Mutating a minibinder against TsaE

The binder covers a patch of loops, strand edges and short helical stretches on TsaE, a tRNA threonylcarbamoyladenosine biosynthesis protein from Cytophagales. This surface mixes hydrophobic side chains, charged groups and exposed backbone, and the 63-residue minibinder lays two helices across it. Every structure and binding outcome described here is computed, and none is measured.

Target sequence: MQILSIANLAALPTAAQQLAAAITASGCAVVAFEGEMGAGKTTLIRALCAALGVEDDVSSPTFALVNEYRDGQGQPVYHFDFYRIDSEEEATRMGVAEYFDSGYLCLVEWPGRVAGLLPPQRLLVEVTVTGPESRQLSISNEQ

Starting binder: SPELERYLGSLAKQVRRALEKHGGSDPAKAAETIQALIEYFARNNGMDPEDVRRRVEEILAAQ

The predicted pose of the binder on its target:
Amino acid sequence: MQILSIANLAALPTAAQQLAAAITASGCAVVAFEGEMGAGKTTLIRALCAALGVEDDVSSPTFALVNEYRDGQGQPVYHFDFYRIDSEEEATRMGVAEYFDSGYLCLVEWPGRVAGLLPPQRLLVEVTVTGPESRQLSISNEQ
Amino acid sequence: SPELERYLGSLAKQVRRALEKHGGSDPAKAAETIQALIEYFARNNGMDPEDVRRRVEEILAAQ
């Protein structure tokens, strides 16, 4: 487990670079983001994507389930938001497992809604609010 | 609205992916995936699924 403290918004780019390095070191393609609504999961994902060289406009997929971006090397990055999914069966019918099995980076908000579909080998990032502008990231390998 | 058009563009990409991956090898799988994508989108945007399908088809035809 690795702990990263984010004292304020100005510290976010550095924390995002450290998170990107942790993702690479883990060998995991699926990264699950946990945290209460409003904890800053999408803001963190935007900063992470910037650290990966994504130039696309990064936002929560919301009504489209998944957004596809290209990183600085031209590789796809898939960004999911499962907040509005009705069931794991619905996600399965939409082809979600094929994204998780692709070997390309999958950034997953609200992973608990599809817990049975997530690969056993994945990275868990827990975002905890520690103050008005401060956060703590807990980064761990799942198996 | 411009936001809705952005969301429809994302949906069209997902539909294209399903067609490219399964359209030739497993047309029934492609159709099921596309229907699920359309139903999800329609539910979350308060739209008729057939209107969503028509709009996606227009976007794909324009590309």

Each round mutates the parent sequence, meaning the best design so far, and is compared with it.

Round 1. Q14W + A36F is predicted to destabilize the complex severely. In helix 1, Q14 hydrogen-bonds to the backbone of target A64. Tryptophan gives this up and lies among target L65, V66, F80, M94, V96 and Y99, bonding to the M94 backbone. In helix 2, F36 meets target R93 and M94 as alanine did. Binder E39 loses its salt bridge to target R93, and binder R43 its backbone bond to target R84. The added bulk may unseat the helices, though neither mutation is isolated.

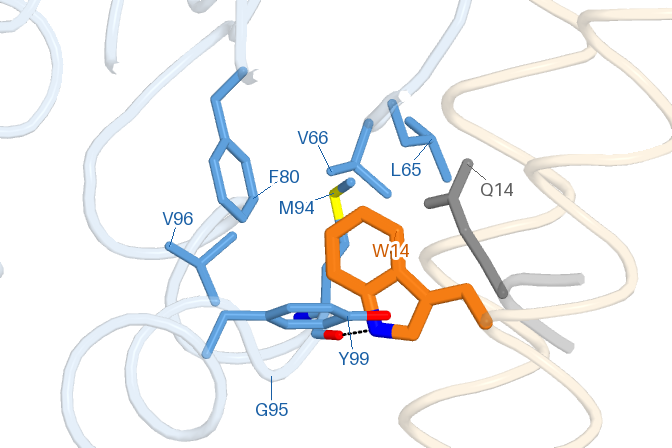
Q14W beside target L65, V66, F80, M94, V96 and Y99, with the old side chain gray, the new one orange and target residues blue. Only one of the repeated predictions is pictured each time, with dashes for its possible hydrogen bonds; the text follows the consensus of the predictions, so the two can differ.

Round 2. E32G + R43Q strongly destabilizes the modelled complex. Position 32 only grazes target R93, before and after. R43, also in helix 2, forms salt bridges with target D86 and E90 and a hydrogen bond to the R84 backbone, whereas neutral glutamine merely brushes D86. Lost charge pairing is a likely cause, but glycine may also weaken the helix.

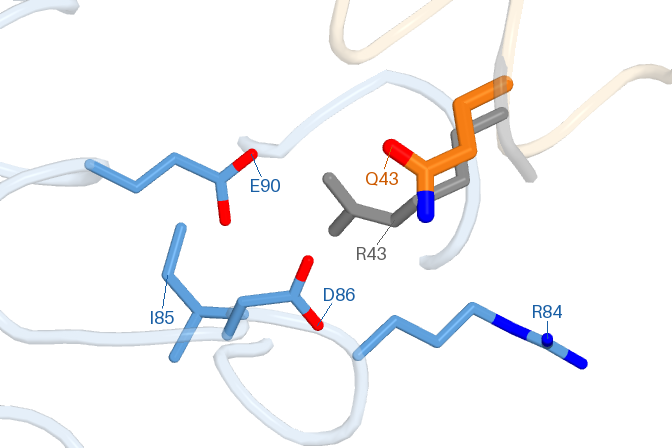
R43Q with target R84, I85, D86 and E90.

Round 3. L37Q is predicted to stabilize the complex. Leucine in helix 2 rests against target M94. Glutamine keeps that contact and adds a hydrogen bond to the M94 backbone, while binder F41 comes to touch target A64. The site seems to suit a side chain whose carbon stem can lie against methionine while its polar tip reaches the main chain. L37Q joins the parent sequence.

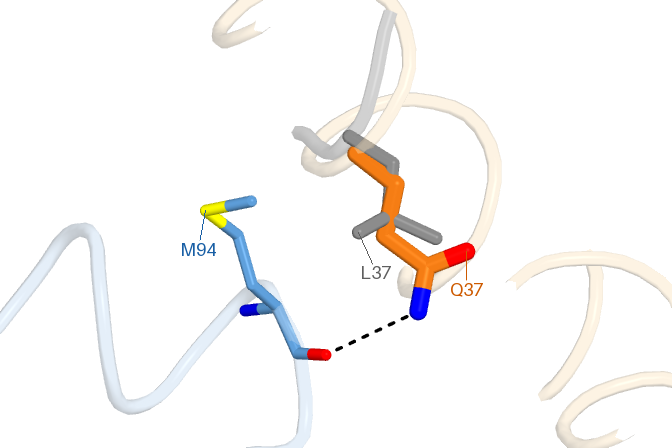
L37Q next to target M94.

Round 4. With Y40F, predicted stability is essentially unchanged. Removing the hydroxyl from this helix 2 tyrosine ends its hydrogen bond to the backbone of target T62, but the ring still sits against target L65, R84, I85 and M94. The hydroxyl therefore appears dispensable. The parent sequence keeps tyrosine.

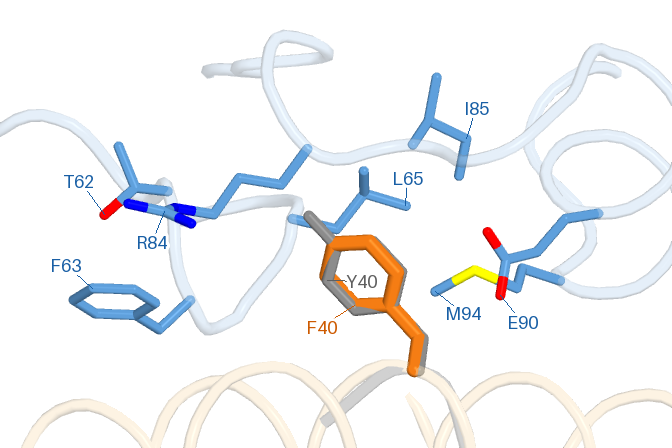
Y40F among target T62, F63, L65, R84, I85, E90 and M94.

Round 5. E32K + N45G makes little difference to predicted stability. Position 32 remains at the fringe of target R93 despite the charge reversal. Glycine at the end of helix 2 gives up most of the contact N45 made with target F63, and binder Y7 and Y40 lose their hydrogen bonds to target T62. These contacts seem to matter little, unless the mutations offset each other. Neither is kept.

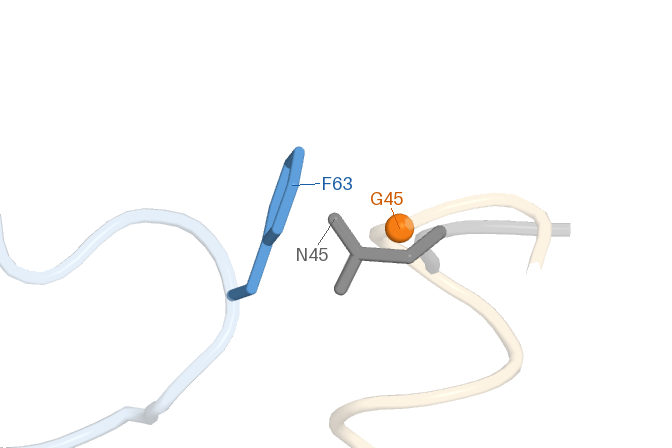
N45G beside target F63.

Round 6. R43K leaves the modelled complex about as stable as before. Lysine lacks arginine's hydrogen bond to the backbone of target R84 but preserves the salt bridges to target D86 and E90. This suggests that positive charge is the main requirement here. The parent sequence retains arginine.

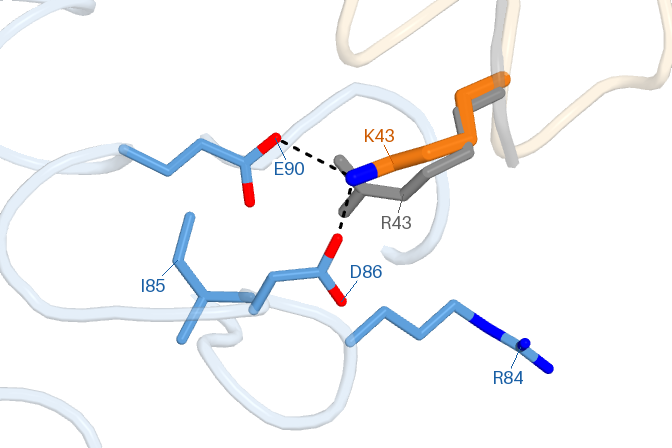
R43K facing target D86 and E90, with R84 and I85 alongside.

Round 7. Q14L + Q37M is predicted to destabilize the complex. L14 still touches target V66 and M37 still touches target M94, but these hydrophobic side chains cannot make the glutamines' hydrogen bonds to the A64 and M94 backbone. Binder Y7, K21 and F41 also lose contacts. The result fits a need for polar groups opposite exposed main chain, without showing which mutation costs more.

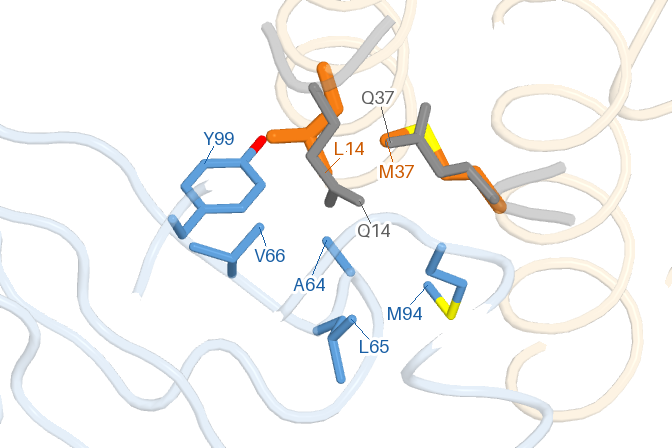
Q14L + Q37M with target A64, L65, V66, M94 and Y99.

Round 8. For Y7H + T33R, the prediction is a more stable complex. In helix 1, histidine maintains tyrosine's contact with target F63 but drops the hydrogen bond to target T62. In helix 2, threonine touched only target M94. The longer arginine lies along M94 and G95, bonds to the R93 backbone and forms a salt bridge with target E98, which binder K29 relinquishes. The new contacts point toward T33R, although the pair is not separated. Both mutations pass into the parent sequence.

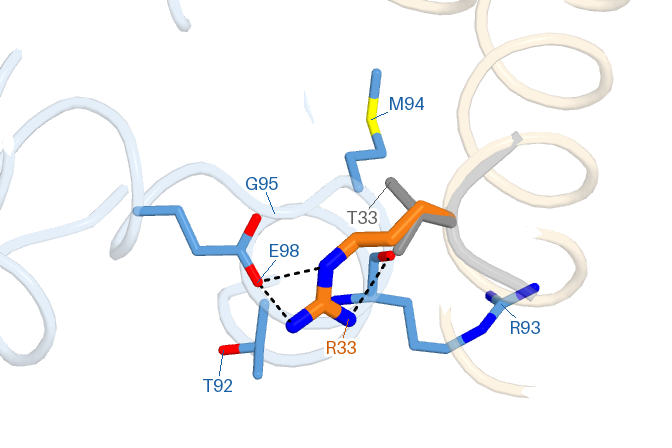
T33R with target T92, R93, M94, G95 and E98.

Round 9. R33V + R43A causes a large loss of predicted stability. Valine retains contact with target M94 but not the bonds to R93 and E98, and alanine has no lasting contact with the target. Binder E39 also loses its salt bridge to target R93. Stripping positive charge from opposite both acidic sites plausibly explains the loss, though each mutation's share is unknown.

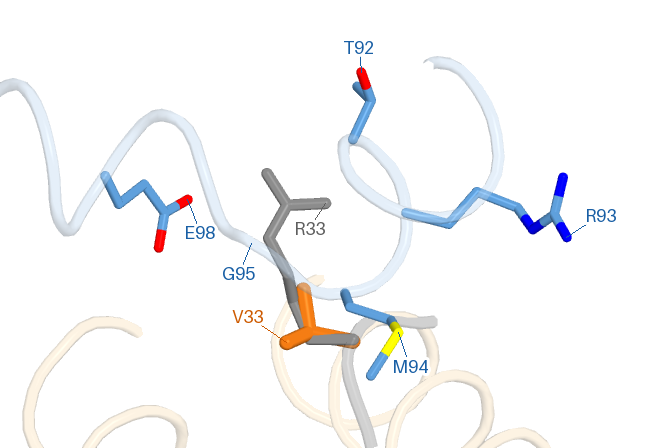
R33V near target T92, R93, M94, G95 and E98.

Round 10. R43E is predicted to destabilize the complex. Glutamate places a negative charge close to target D86 and E90, so attraction presumably turns into repulsion. A new hydrogen bond from binder K13 to the backbone of target E68 does not compensate. Together with the tolerated lysine, this single mutation supports the need for a cation at position 43.

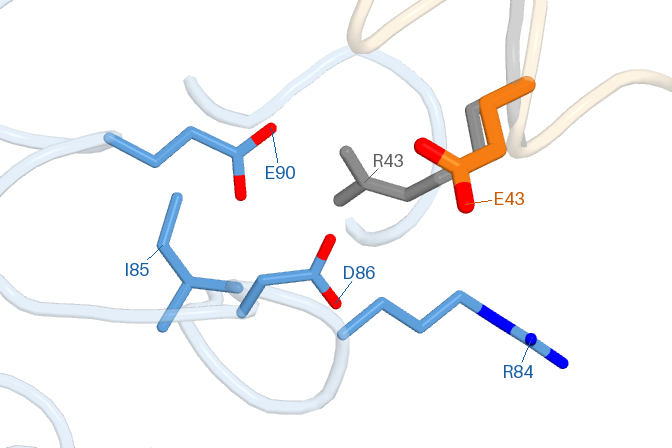
R43E opposite target R84, I85, D86 and E90.

Round 11. Y40L lowers the predicted stability of the complex. Leucine still meets target L65, I85 and M94 and now touches E90, but loses the contact with A64 and the backbone bond to T62. Binder Q14 and N44 gain hydrogen bonds to the target. Since phenylalanine also lacked the T62 bond and was tolerated, the likelier deficit is the broad, flat surface of an aromatic ring.

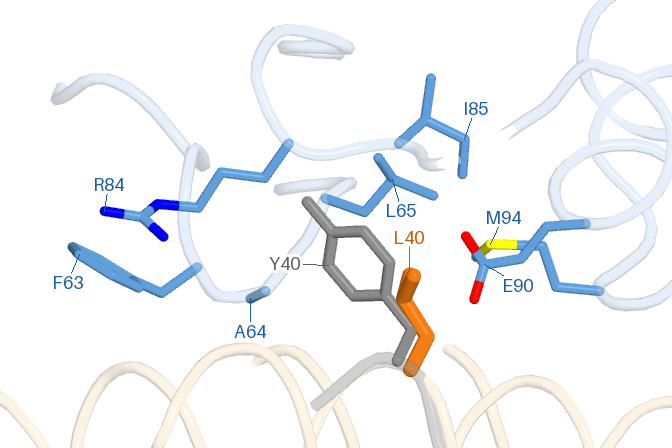
Y40L among target F63, A64, L65, R84, I85, E90 and M94.

Round 12. K13R + R43N sharply destabilizes the modelled complex. Position 13 in helix 1 only skims target E68 with either side chain. Asparagine, short and uncharged, forfeits the bonds R43 made to target R84, D86 and E90, and binder N45 loses its hydrogen bond to the backbone of target F63. The contacts implicate R43N, but a cost from K13R cannot be excluded.

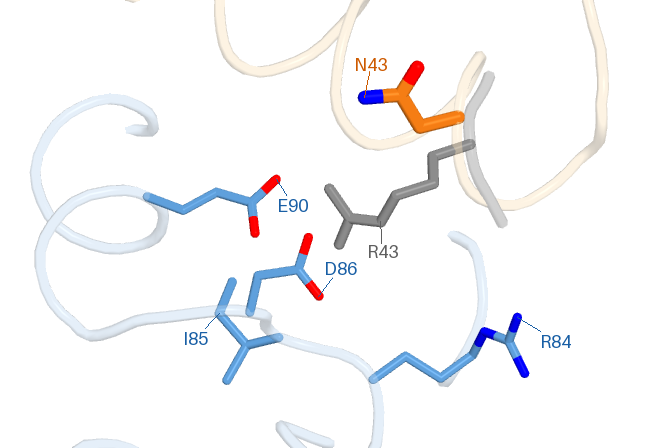
R43N with target R84, I85, D86 and E90.

Round 13. K29E is predicted to destabilize the complex. K29 in helix 2 makes only glancing contact with target E98, and glutamate makes no steady contact. However, binder R33, one turn away, loses its bond to the backbone of target R93 and its contact with M94. The new acid may draw R33 out of position or be repelled by E98.

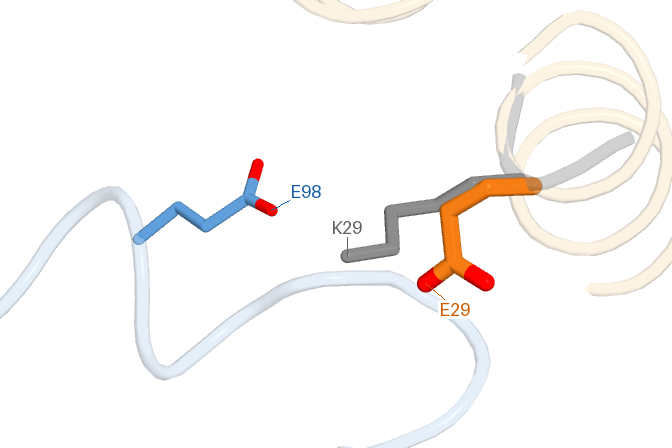
K29E and target E98.

Round 14. With K21Y, the computed complex becomes less stable. K21 in helix 1 lies against target E98, whereas tyrosine finds no consistent partner, and binder N45 again loses its bond to the target F63 backbone. A flexible, positive side chain probably suits this acidic edge better than a rigid, neutral ring.

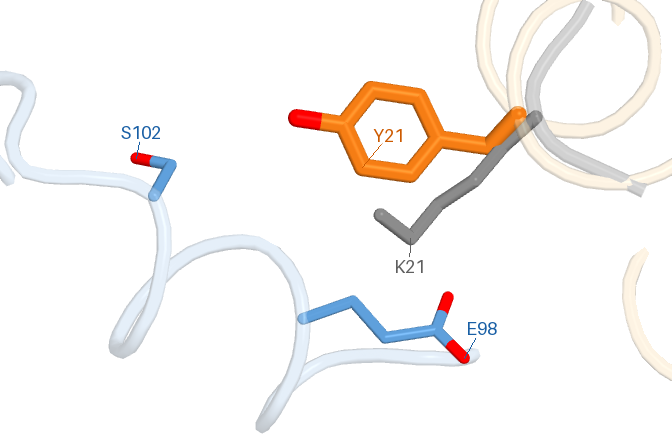
K21Y near target E98 and S102.

Round 15. R17Q + R43K is predicted to destabilize the complex greatly. R17 in helix 1 bonds to the backbone of target E98 and rests against Y99. Glutamine instead hydrogen-bonds to target E68 and Y99. K43 keeps the salt bridges to target D86 and E90 but not the R84 backbone bond. R43K alone was neutral in round 6, so R17Q is the likelier cause, although that comparison used an earlier parent sequence.

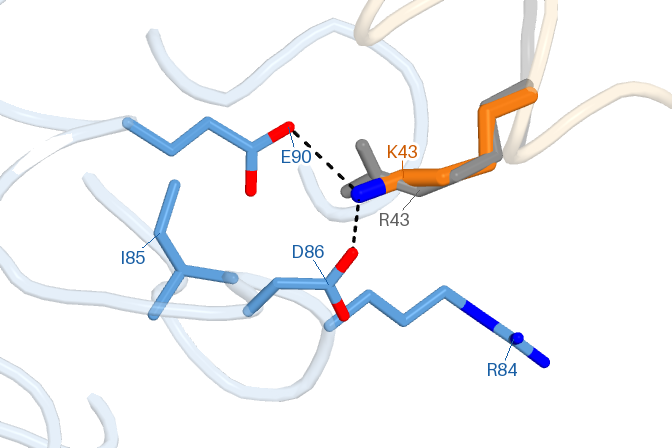
R43K beside target R84, I85, D86 and E90.

Round 16. K21R has no appreciable effect on predicted stability. Arginine preserves the contact with target E98 and adds a salt bridge to it. That may bring little because E98 already pairs with binder R33 and H22. Either basic residue appears acceptable, and the parent sequence keeps lysine.

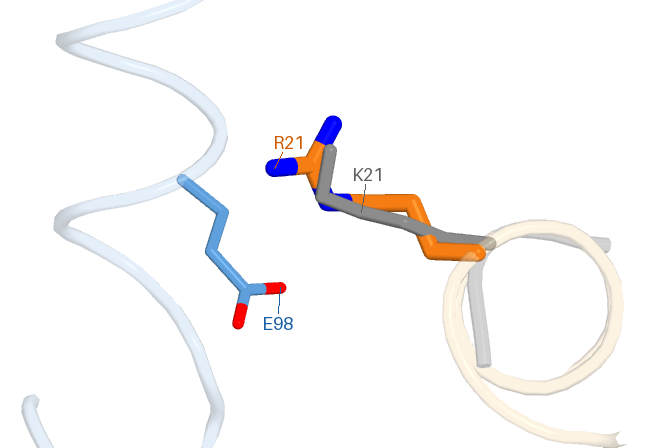
K21R next to target E98.

Round 17. R33Y + R43N is predicted to destabilize the complex. Tyrosine spreads over target R93, M94, G95 and E98 and hydrogen-bonds to E98, but lacks arginine's salt bridge and its bond to the R93 backbone. N43 again fails to engage the target. The loss is smaller than in round 12, which also included R43N, so tyrosine may be a workable substitute at position 33, though it is not tested alone.

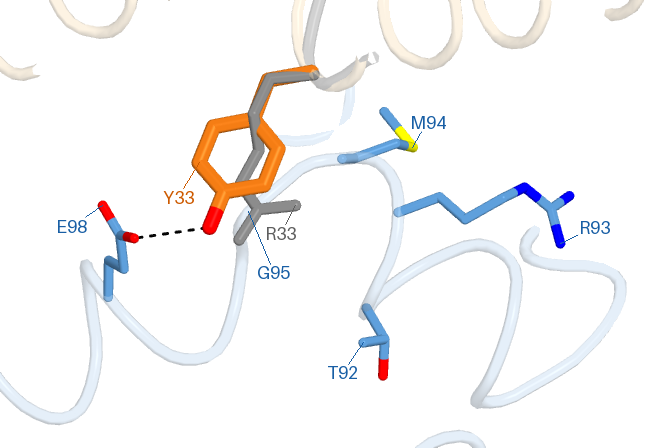
R33Y with target T92, R93, M94, G95 and E98.

Round 18. S10D + Y40L produces a large drop in predicted stability. S10 in helix 1 hydrogen-bonds to target N67, while aspartate only rests against it. L40 again loses contact with target T62 and A64. Y40L alone cost less in round 11, so S10D probably adds to the damage, perhaps by pressing a charge against the target without a bonding partner.

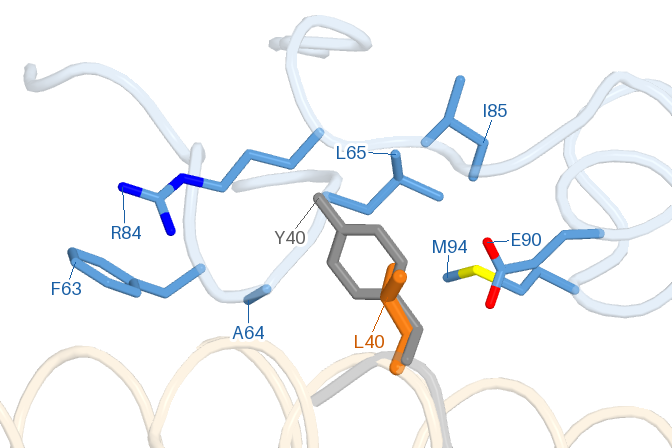
Y40L with target F63, A64, L65, R84, I85, E90 and M94.

The best design overall comes from round 8 and carries Y7H + T33R + L37Q. It is predicted to form a much more stable complex than the starting binder, and its interface is modelled with confidence.

Final binder: SPELERHLGSLAKQVRRALEKHGGSDPAKAAERIQAQIEYFARNNGMDPEDVRRRVEEILAAQ

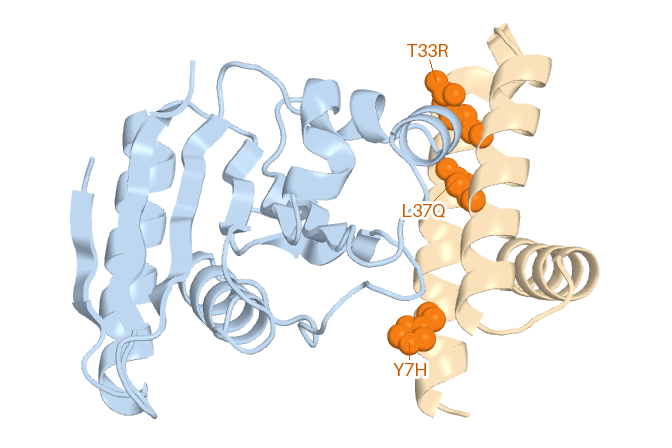
The whole final complex, with the target pale blue, the binder pale orange and side chains that differ from the start as orange spheres.

The predictions favor a binder that sets an aromatic ring between two groups of positive charges. At binder position 40, tyrosine or phenylalanine covers target L65, I85 and M94. At position 43, arginine or lysine pairs with target D86 and E90. Around target E98, the favored arrangement is arginine at 17 and 33, a basic residue at 21 and lysine at 29, although the evidence for 17 and 33 comes from paired mutations.

Exposed target backbone appears to want polar partners. Glutamine at binder position 37 bonds to target M94 and has the most direct support. Glutamine at 14, bonding to target A64, and serine at 10, bonding to N67, are worth retaining on less direct evidence. The predictions argue against acids at 29 or 43, tyrosine at 21 and leucine at 40. From paired mutations, they also caution against neutral residues at 43, aspartate at 10, and hydrophobic replacements that trade the backbone hydrogen bonds of Q14 and Q37 for nonpolar contact.